Student: The target is the PaaX-like central Cas2-like domain-containing protein from the Parcubacteria group. Where does our minibinder sit on it?

Target sequence: MAKTSRDAHKHIRELSEFFRDGKEIALEIVEEFINQYKRKKYLRQSLERLTARGFLKTKDGKISPTKEGLRFFRRHMKNKMTAIPKEGKWYLISFDIPVKLNSKRVALRRLLRDFNFYPFQKSVWIGPEPLSAEVWEFIVENKLEKFCRPMFVEILE

Starting binder: QKKKIKLRVYGFSSLDDLFKNFFLFRRNFREAYSKTKDPEEREELKKLYEKVLKLYQKRYEYLKKNPDEGLKGKYIVEIDPNGEIKFVEKEQ

Tutor: All structures and outcomes here are computed predictions, untested by experiment. The binder's first strand pairs with the target strand from F152 to L156. Its first helix lies against target W136 and V140, with arginines reaching the target's E137, E141 and E145.

Student: What is the expected effect of L7→I + R26→E on binding?

Tutor: The pair is expected to diminish binding. Isoleucine keeps leucine's contacts with target V153 and I155, but the charge reversal removes salt bridges to target E137 and E141. That loss may contribute, though neither edit is tested alone. The starting design remains the incumbent, the best so far.

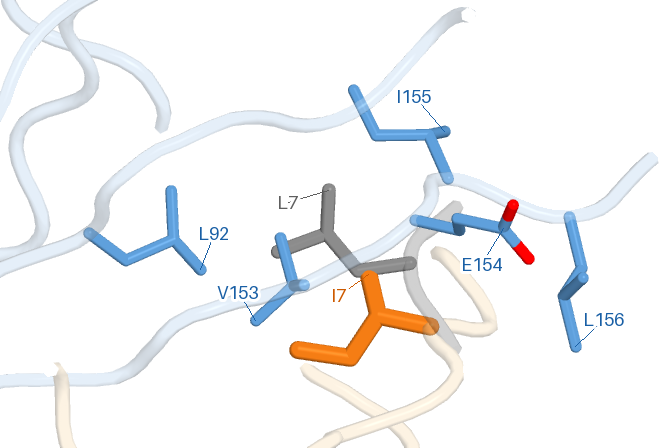
L7→I beside target V153 and I155, with the old side chain gray, the new one orange and target residues blue. Throughout, dashed lines are the polar contacts of just the one model drawn; some don't hold up in repeat predictions, and the text doesn't count them.

Student: How does the Y10→H + N28→K variant compare?

Tutor: It is predicted to bind about as the incumbent does, so it is not kept. Histidine preserves tyrosine's hydrogen bonds to target F152 and E154, losing only the contact with target K89. Binder position 28 has no lasting contact either way.

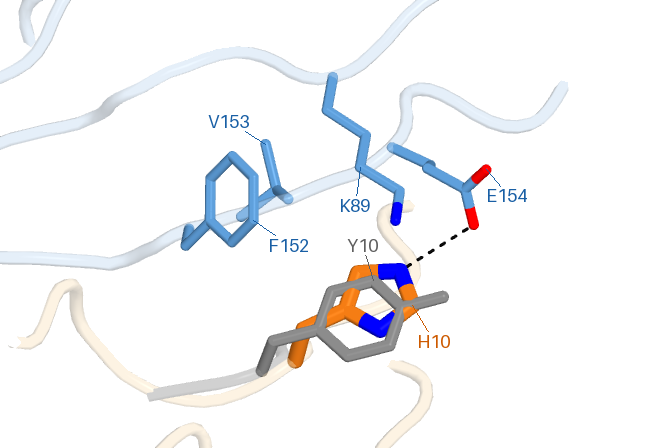
Y10→H among target K89, F152, V153 and E154.

Student: Does Y10→N + G11→S + R26→L undermine what the incumbent does well?

Tutor: Yes, the prediction is that it does. The backbone bonds to target F152 survive, but asparagine lacks the ring that rests against target K89, F152 and V153. Leucine also cannot make binder R26's salt bridges. Either loss could matter.

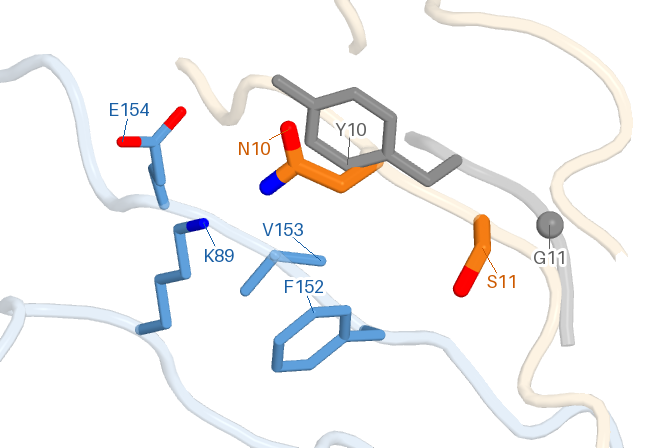
Y10→N + G11→S near target K89, F152 and E154.

Student: How does P67→F + D68→Q affect recognition of the target?

Tutor: Predicted recognition looks essentially the same. Phenylalanine reaches target Y91 and P130, which proline does not, while binder position 68 trades a glancing contact with target F152 for others with K86 and E87. The added contact brings no clear benefit, and the incumbent stays.

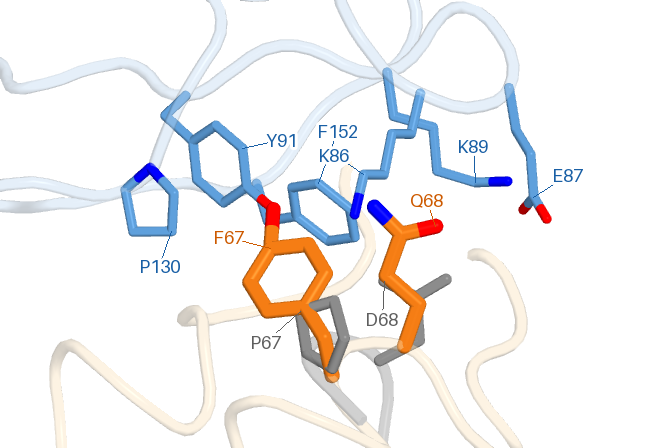
P67→F + D68→Q with target K86, E87, Y91, P130 and F152.

Student: What should I expect from L7→F + R27→L + I79→T?

Tutor: Binding is expected to diminish. Phenylalanine adds contacts with target L92 and F120, but replacing binder R27 removes a salt bridge to target E145 and a hydrogen bond to the V140 backbone. Threonine exchanges packing against target Q121 and V124 for a hydrogen bond to Q121. The losses apparently outweigh the additions.

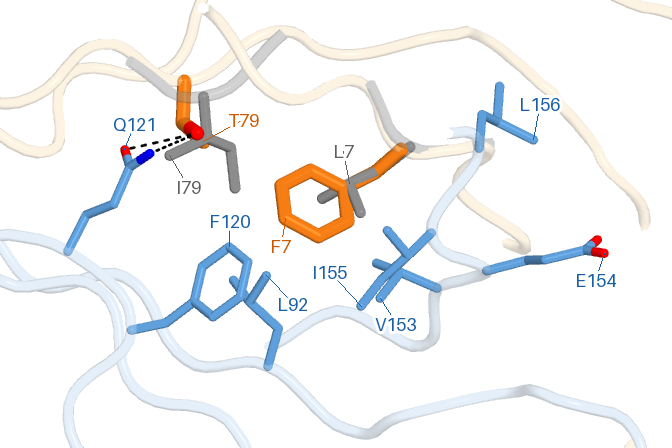
L7→F + I79→T with target L92, F120, Q121, V153 and I155.

Student: How does the R27→H + N82→R variant bind?

Tutor: More weakly than the incumbent, according to the prediction. Histidine only grazes target K143, giving up arginine's hold on target V140 and E145, while binder position 82 still just brushes target K122. Both replacements of binder R27 suggest that its length and charge matter, although neither comes alone.

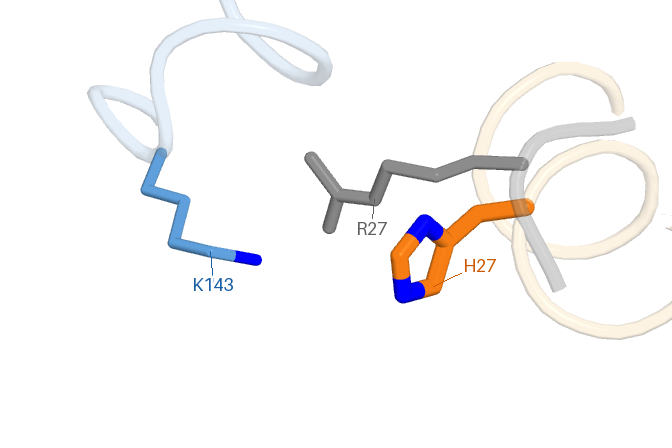
R27→H near target K143.

Student: Does I5→V + Y10→H + L24→I undermine the incumbent's strengths?

Tutor: No, it is predicted to build on them, and all three edits carry forward. Valine stays against target F120, histidine against F152 through E154, and isoleucine against V140, while they release target Q121, K89 and E145 respectively. Binder L7 now reaches target F120, and binder I79 gains a backbone hydrogen bond to target Q121. The binder may settle more snugly, but no single edit can take the credit.

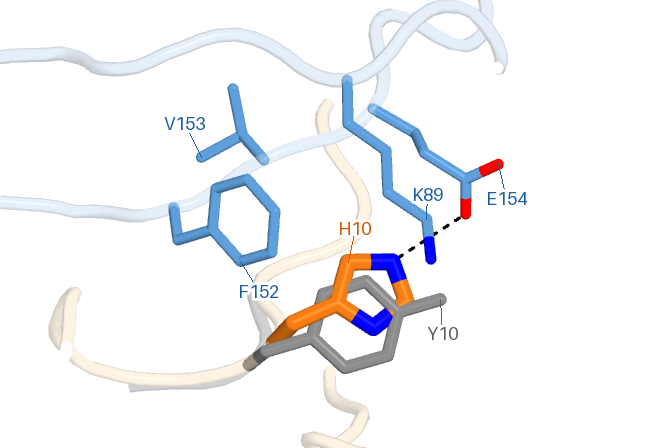
Y10→H alongside target K89, F152, V153 and E154.

Student: What does F19→H + K20→R do to recognition?

Tutor: Predicted recognition improves, making this the incumbent. Histidine keeps phenylalanine's contacts with target A133 and W136 but drops S132, and arginine lies against target W136 as lysine does. Arginine's flat, charged end can suit an aromatic ring, but the contacts themselves do not explain the gain.

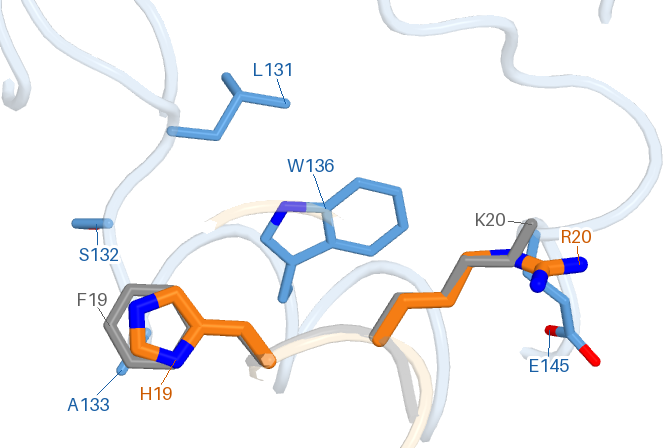
F19→H + K20→R beside target S132, A133 and W136.

Student: What is the expected effect of K6→F + R26→H?

Tutor: It is expected to diminish binding. Phenylalanine preserves lysine's backbone bond and packing with target L156. Histidine, shorter than arginine and mostly uncharged, loses the salt bridges to target E137 and E141, a plausible cost. Binder I85 also leaves target M151.

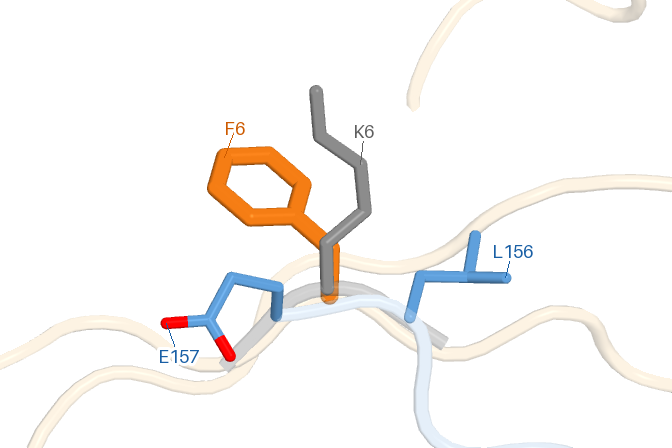
K6→F beside target L156 and E157.

Student: How does L7→A + F12→V compare with the incumbent?

Tutor: It is predicted to bind more tightly, and both edits are kept. Alanine gives up leucine's packing against target F120, V153 and I155, while valine retains phenylalanine's contact with target P150. Binder V5 now reaches target I155, perhaps compensating, but the contacts offer no clear reason for the improvement.

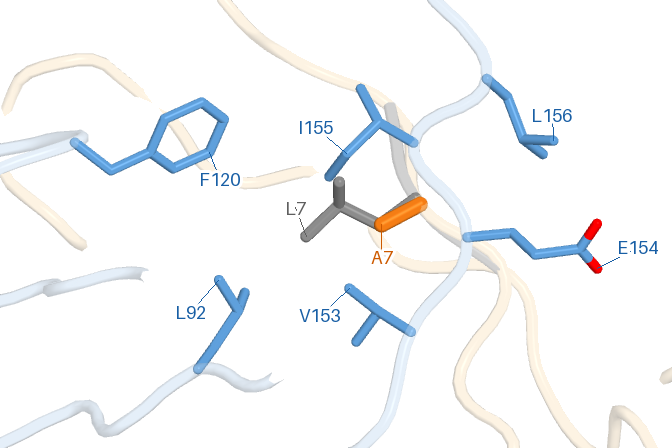
L7→A among target L92, F120, V153 and I155.

Student: Does G70→I + E91→L undermine that design?

Tutor: No, it keeps pace in the prediction, without displacing the incumbent. Isoleucine adds contacts with target K89 and E154 that glycine lacks, while binder V5 loses target I155. Binder position 91 remains unengaged.

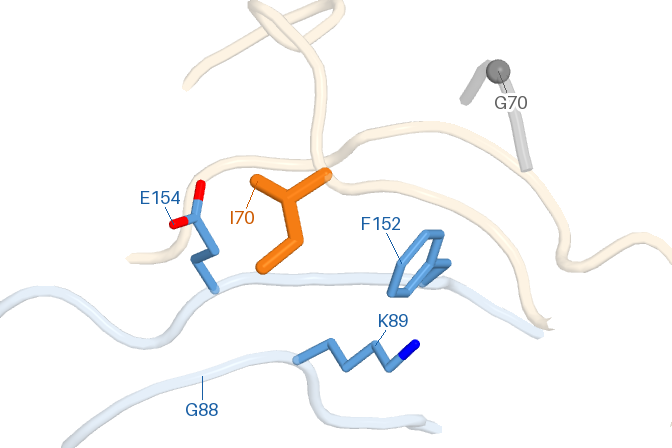
G70→I near target G88, K89, F152 and E154.

Student: How is recognition affected by S13→L + V88→L?

Tutor: It looks essentially the same as modelled, so neither edit is kept. Leucine at binder position 13 adds target F152 to serine's contacts with Y91 and P130, and binder position 88 stays out of contact. Small changes elsewhere, including binder V12 leaving target P150, may offset the addition.

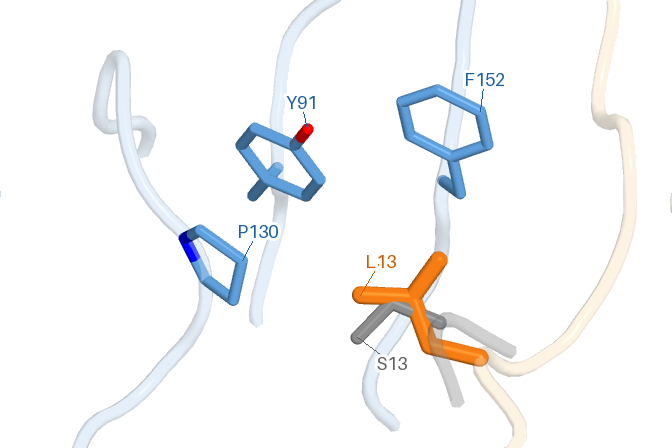
S13→L beside target Y91, P130 and F152.

Student: What should D68→W + I79→S do to binding?

Tutor: The pair is expected to diminish it. Where aspartate meets only target F152, tryptophan also covers K89, Y91, V153 and E154. However, serine loses isoleucine's packing and backbone bond with target Q121, and binder K3 loses its bond there too. Releasing that end of the interface may cost more than tryptophan supplies.

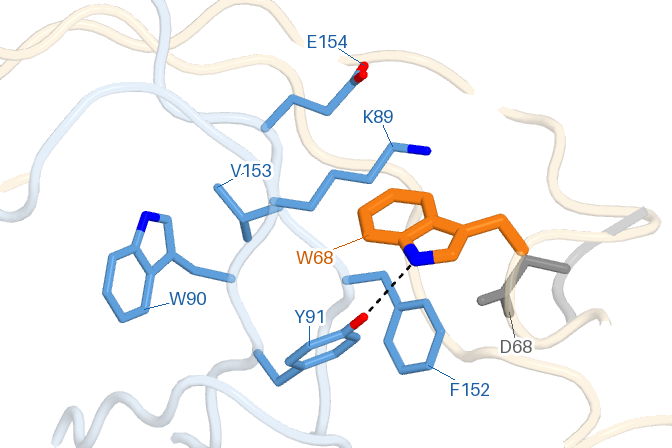
D68→W with target K89, Y91, F152, V153 and E154.

Student: How does the S13→Y + G83→W variant bind?

Tutor: It is predicted to bind far more weakly than the incumbent. Tyrosine meets target Y91 and P130 just as serine does, and tryptophan, like glycine, only skims the target near Q121. Elsewhere, binder P81 and D16 lose hydrogen bonds to the backbones of target K122 and L131, and binder D68 leaves target F152. The added bulk may distort the binder or its seating, through either edit.

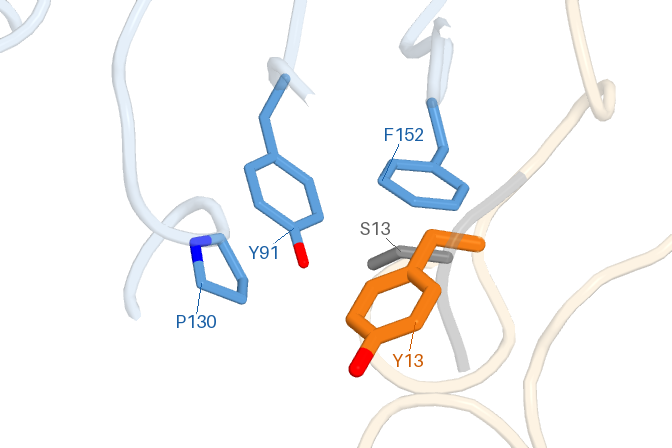
S13→Y beside target Y91, P130 and F152.

Student: Does R8→K + D16→Q undermine what the incumbent does well?

Tutor: Yes, it is predicted to. Lysine keeps the backbone pairing with target E154 but loses arginine's salt bridge to it, despite having the same charge. Glutamine keeps the bond to the target L131 backbone, but loses aspartate's hydrogen bond to target W136 and shifts from P150 to P130. These polar contacts seem to depend on precise geometry.

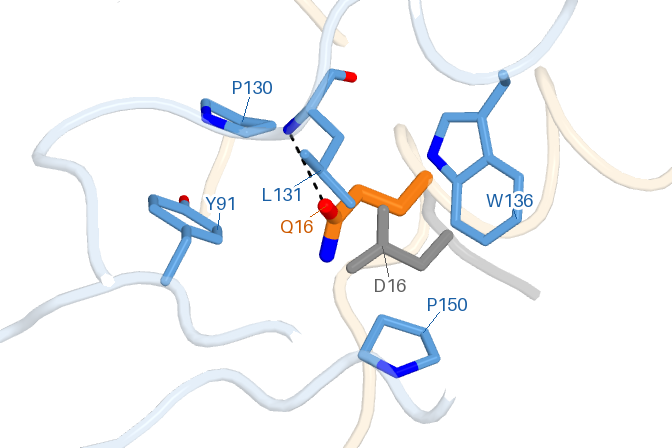
D16→Q among target P130, L131, W136 and P150.

Student: What does I76→Y + D80→H mean for recognition?

Tutor: Predicted recognition is essentially unchanged, and the incumbent stays. Tyrosine rests against target L156 as isoleucine does, suggesting that either nonpolar surface serves. Binder position 80 remains at the fringe, near target Q121.

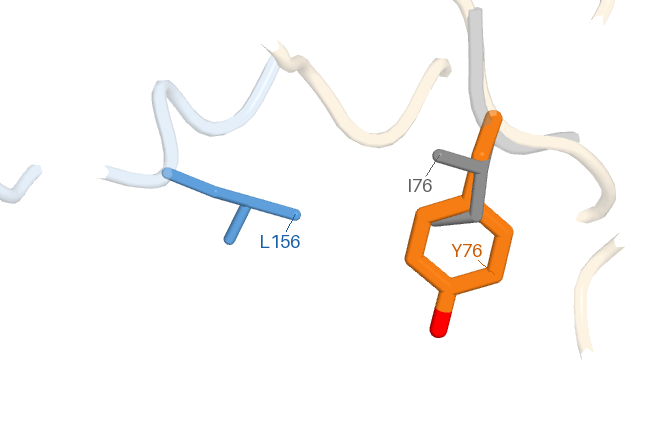
I76→Y beside target L156.

Student: What is the expected effect of V5→I + A7→L?

Tutor: It is expected to have no clear effect, so these reversions are not adopted. Leucine regains target V153 and I155, while isoleucine keeps target F120 and trades I155 for Q121. Binder I79 loses its backbone bond to target Q121. Binder positions 5 and 7 seem able to share this nonpolar patch in more than one way.

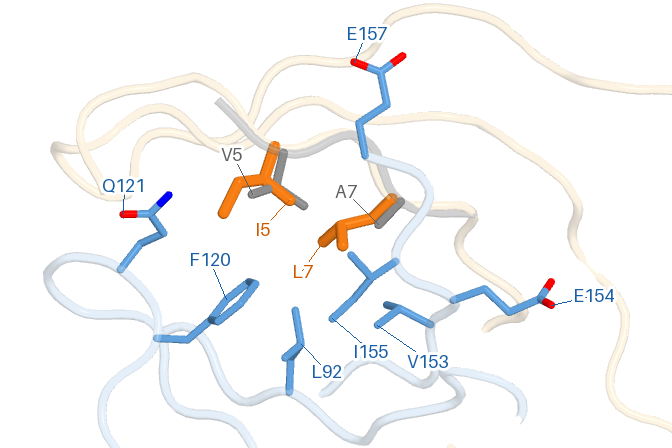
V5→I + A7→L with target F120, Q121, V153 and I155.

Student: How does V9→L + R26→E compare?

Tutor: It is predicted to bind about as the incumbent does, and is not kept. Leucine settles against target M151, which valine only brushes. Glutamate loses the bridges to target E137 and E141 and sits near E137's like charge, but finds a salt bridge with target R49. The new contacts may compensate, so losing binder R26 does not always set a variant back.

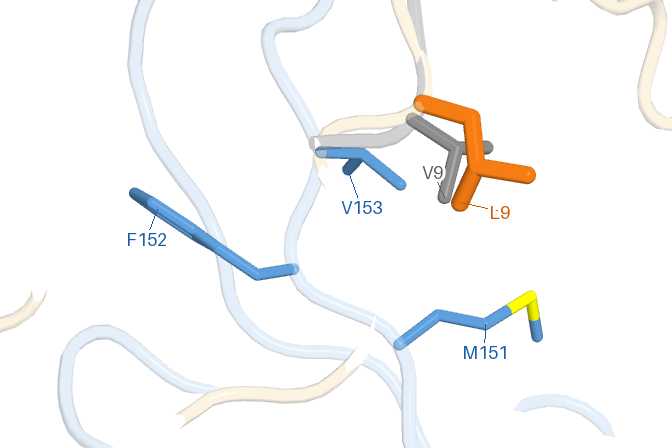
V9→L beside target M151, F152 and V153.

Student: Which design is best overall?

Tutor: The one carrying I5→V + L7→A + Y10→H + F12→V + F19→H + K20→R + L24→I. It is predicted to bind far better than the start, with a confidently modelled interface.

Final binder: QKKKVKARVHGVSSLDDLHRNFFIFRRNFREAYSKTKDPEEREELKKLYEKVLKLYQKRYEYLKKNPDEGLKGKYIVEIDPNGEIKFVEKEQ

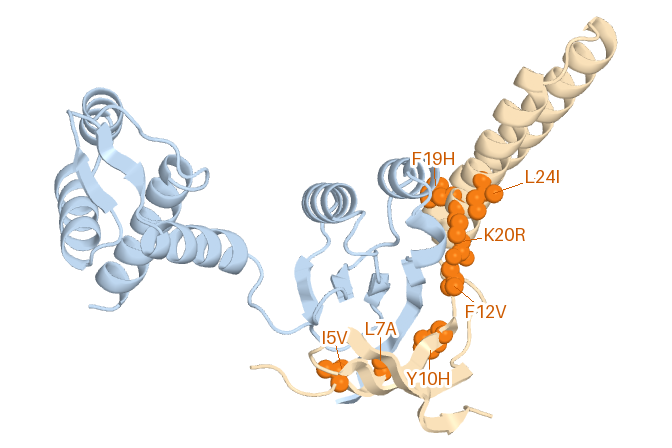
The final complex, with the target pale blue, the binder pale orange and side chains that differ from the start as orange spheres.

Student: What does this target want from a binder?

Tutor: The predictions favor a strand whose positions 6, 8, 10 and 11 pair with the target backbone from F152 to E157. They also favor arginine at binder position 8 for target E154, and a ring, histidine or tyrosine, at 10. Small nonpolar side chains suffice at binder positions 5, 7 and 12.

On the binder's helix, D16, H19, R20 and F23 surround target W136, and I24 covers target V140. Binder R26, R27 and R30 offer long, positive side chains to the target's glutamates, with R26 replaceable in one combination. Isoleucine is favored at binder position 79, against target Q121.

The predictions disfavor variants that shorten binder R27, put a small polar residue at 79, alter R8 and D16 together, or place large aromatics at both 13 and 83. Since the edits come in groups, these remain inferences about individual positions. Extra contacts from the binder's loops bring no clear predicted gain, so preserving the existing hydrogen bonds and salt bridges looks more useful than adding bulk.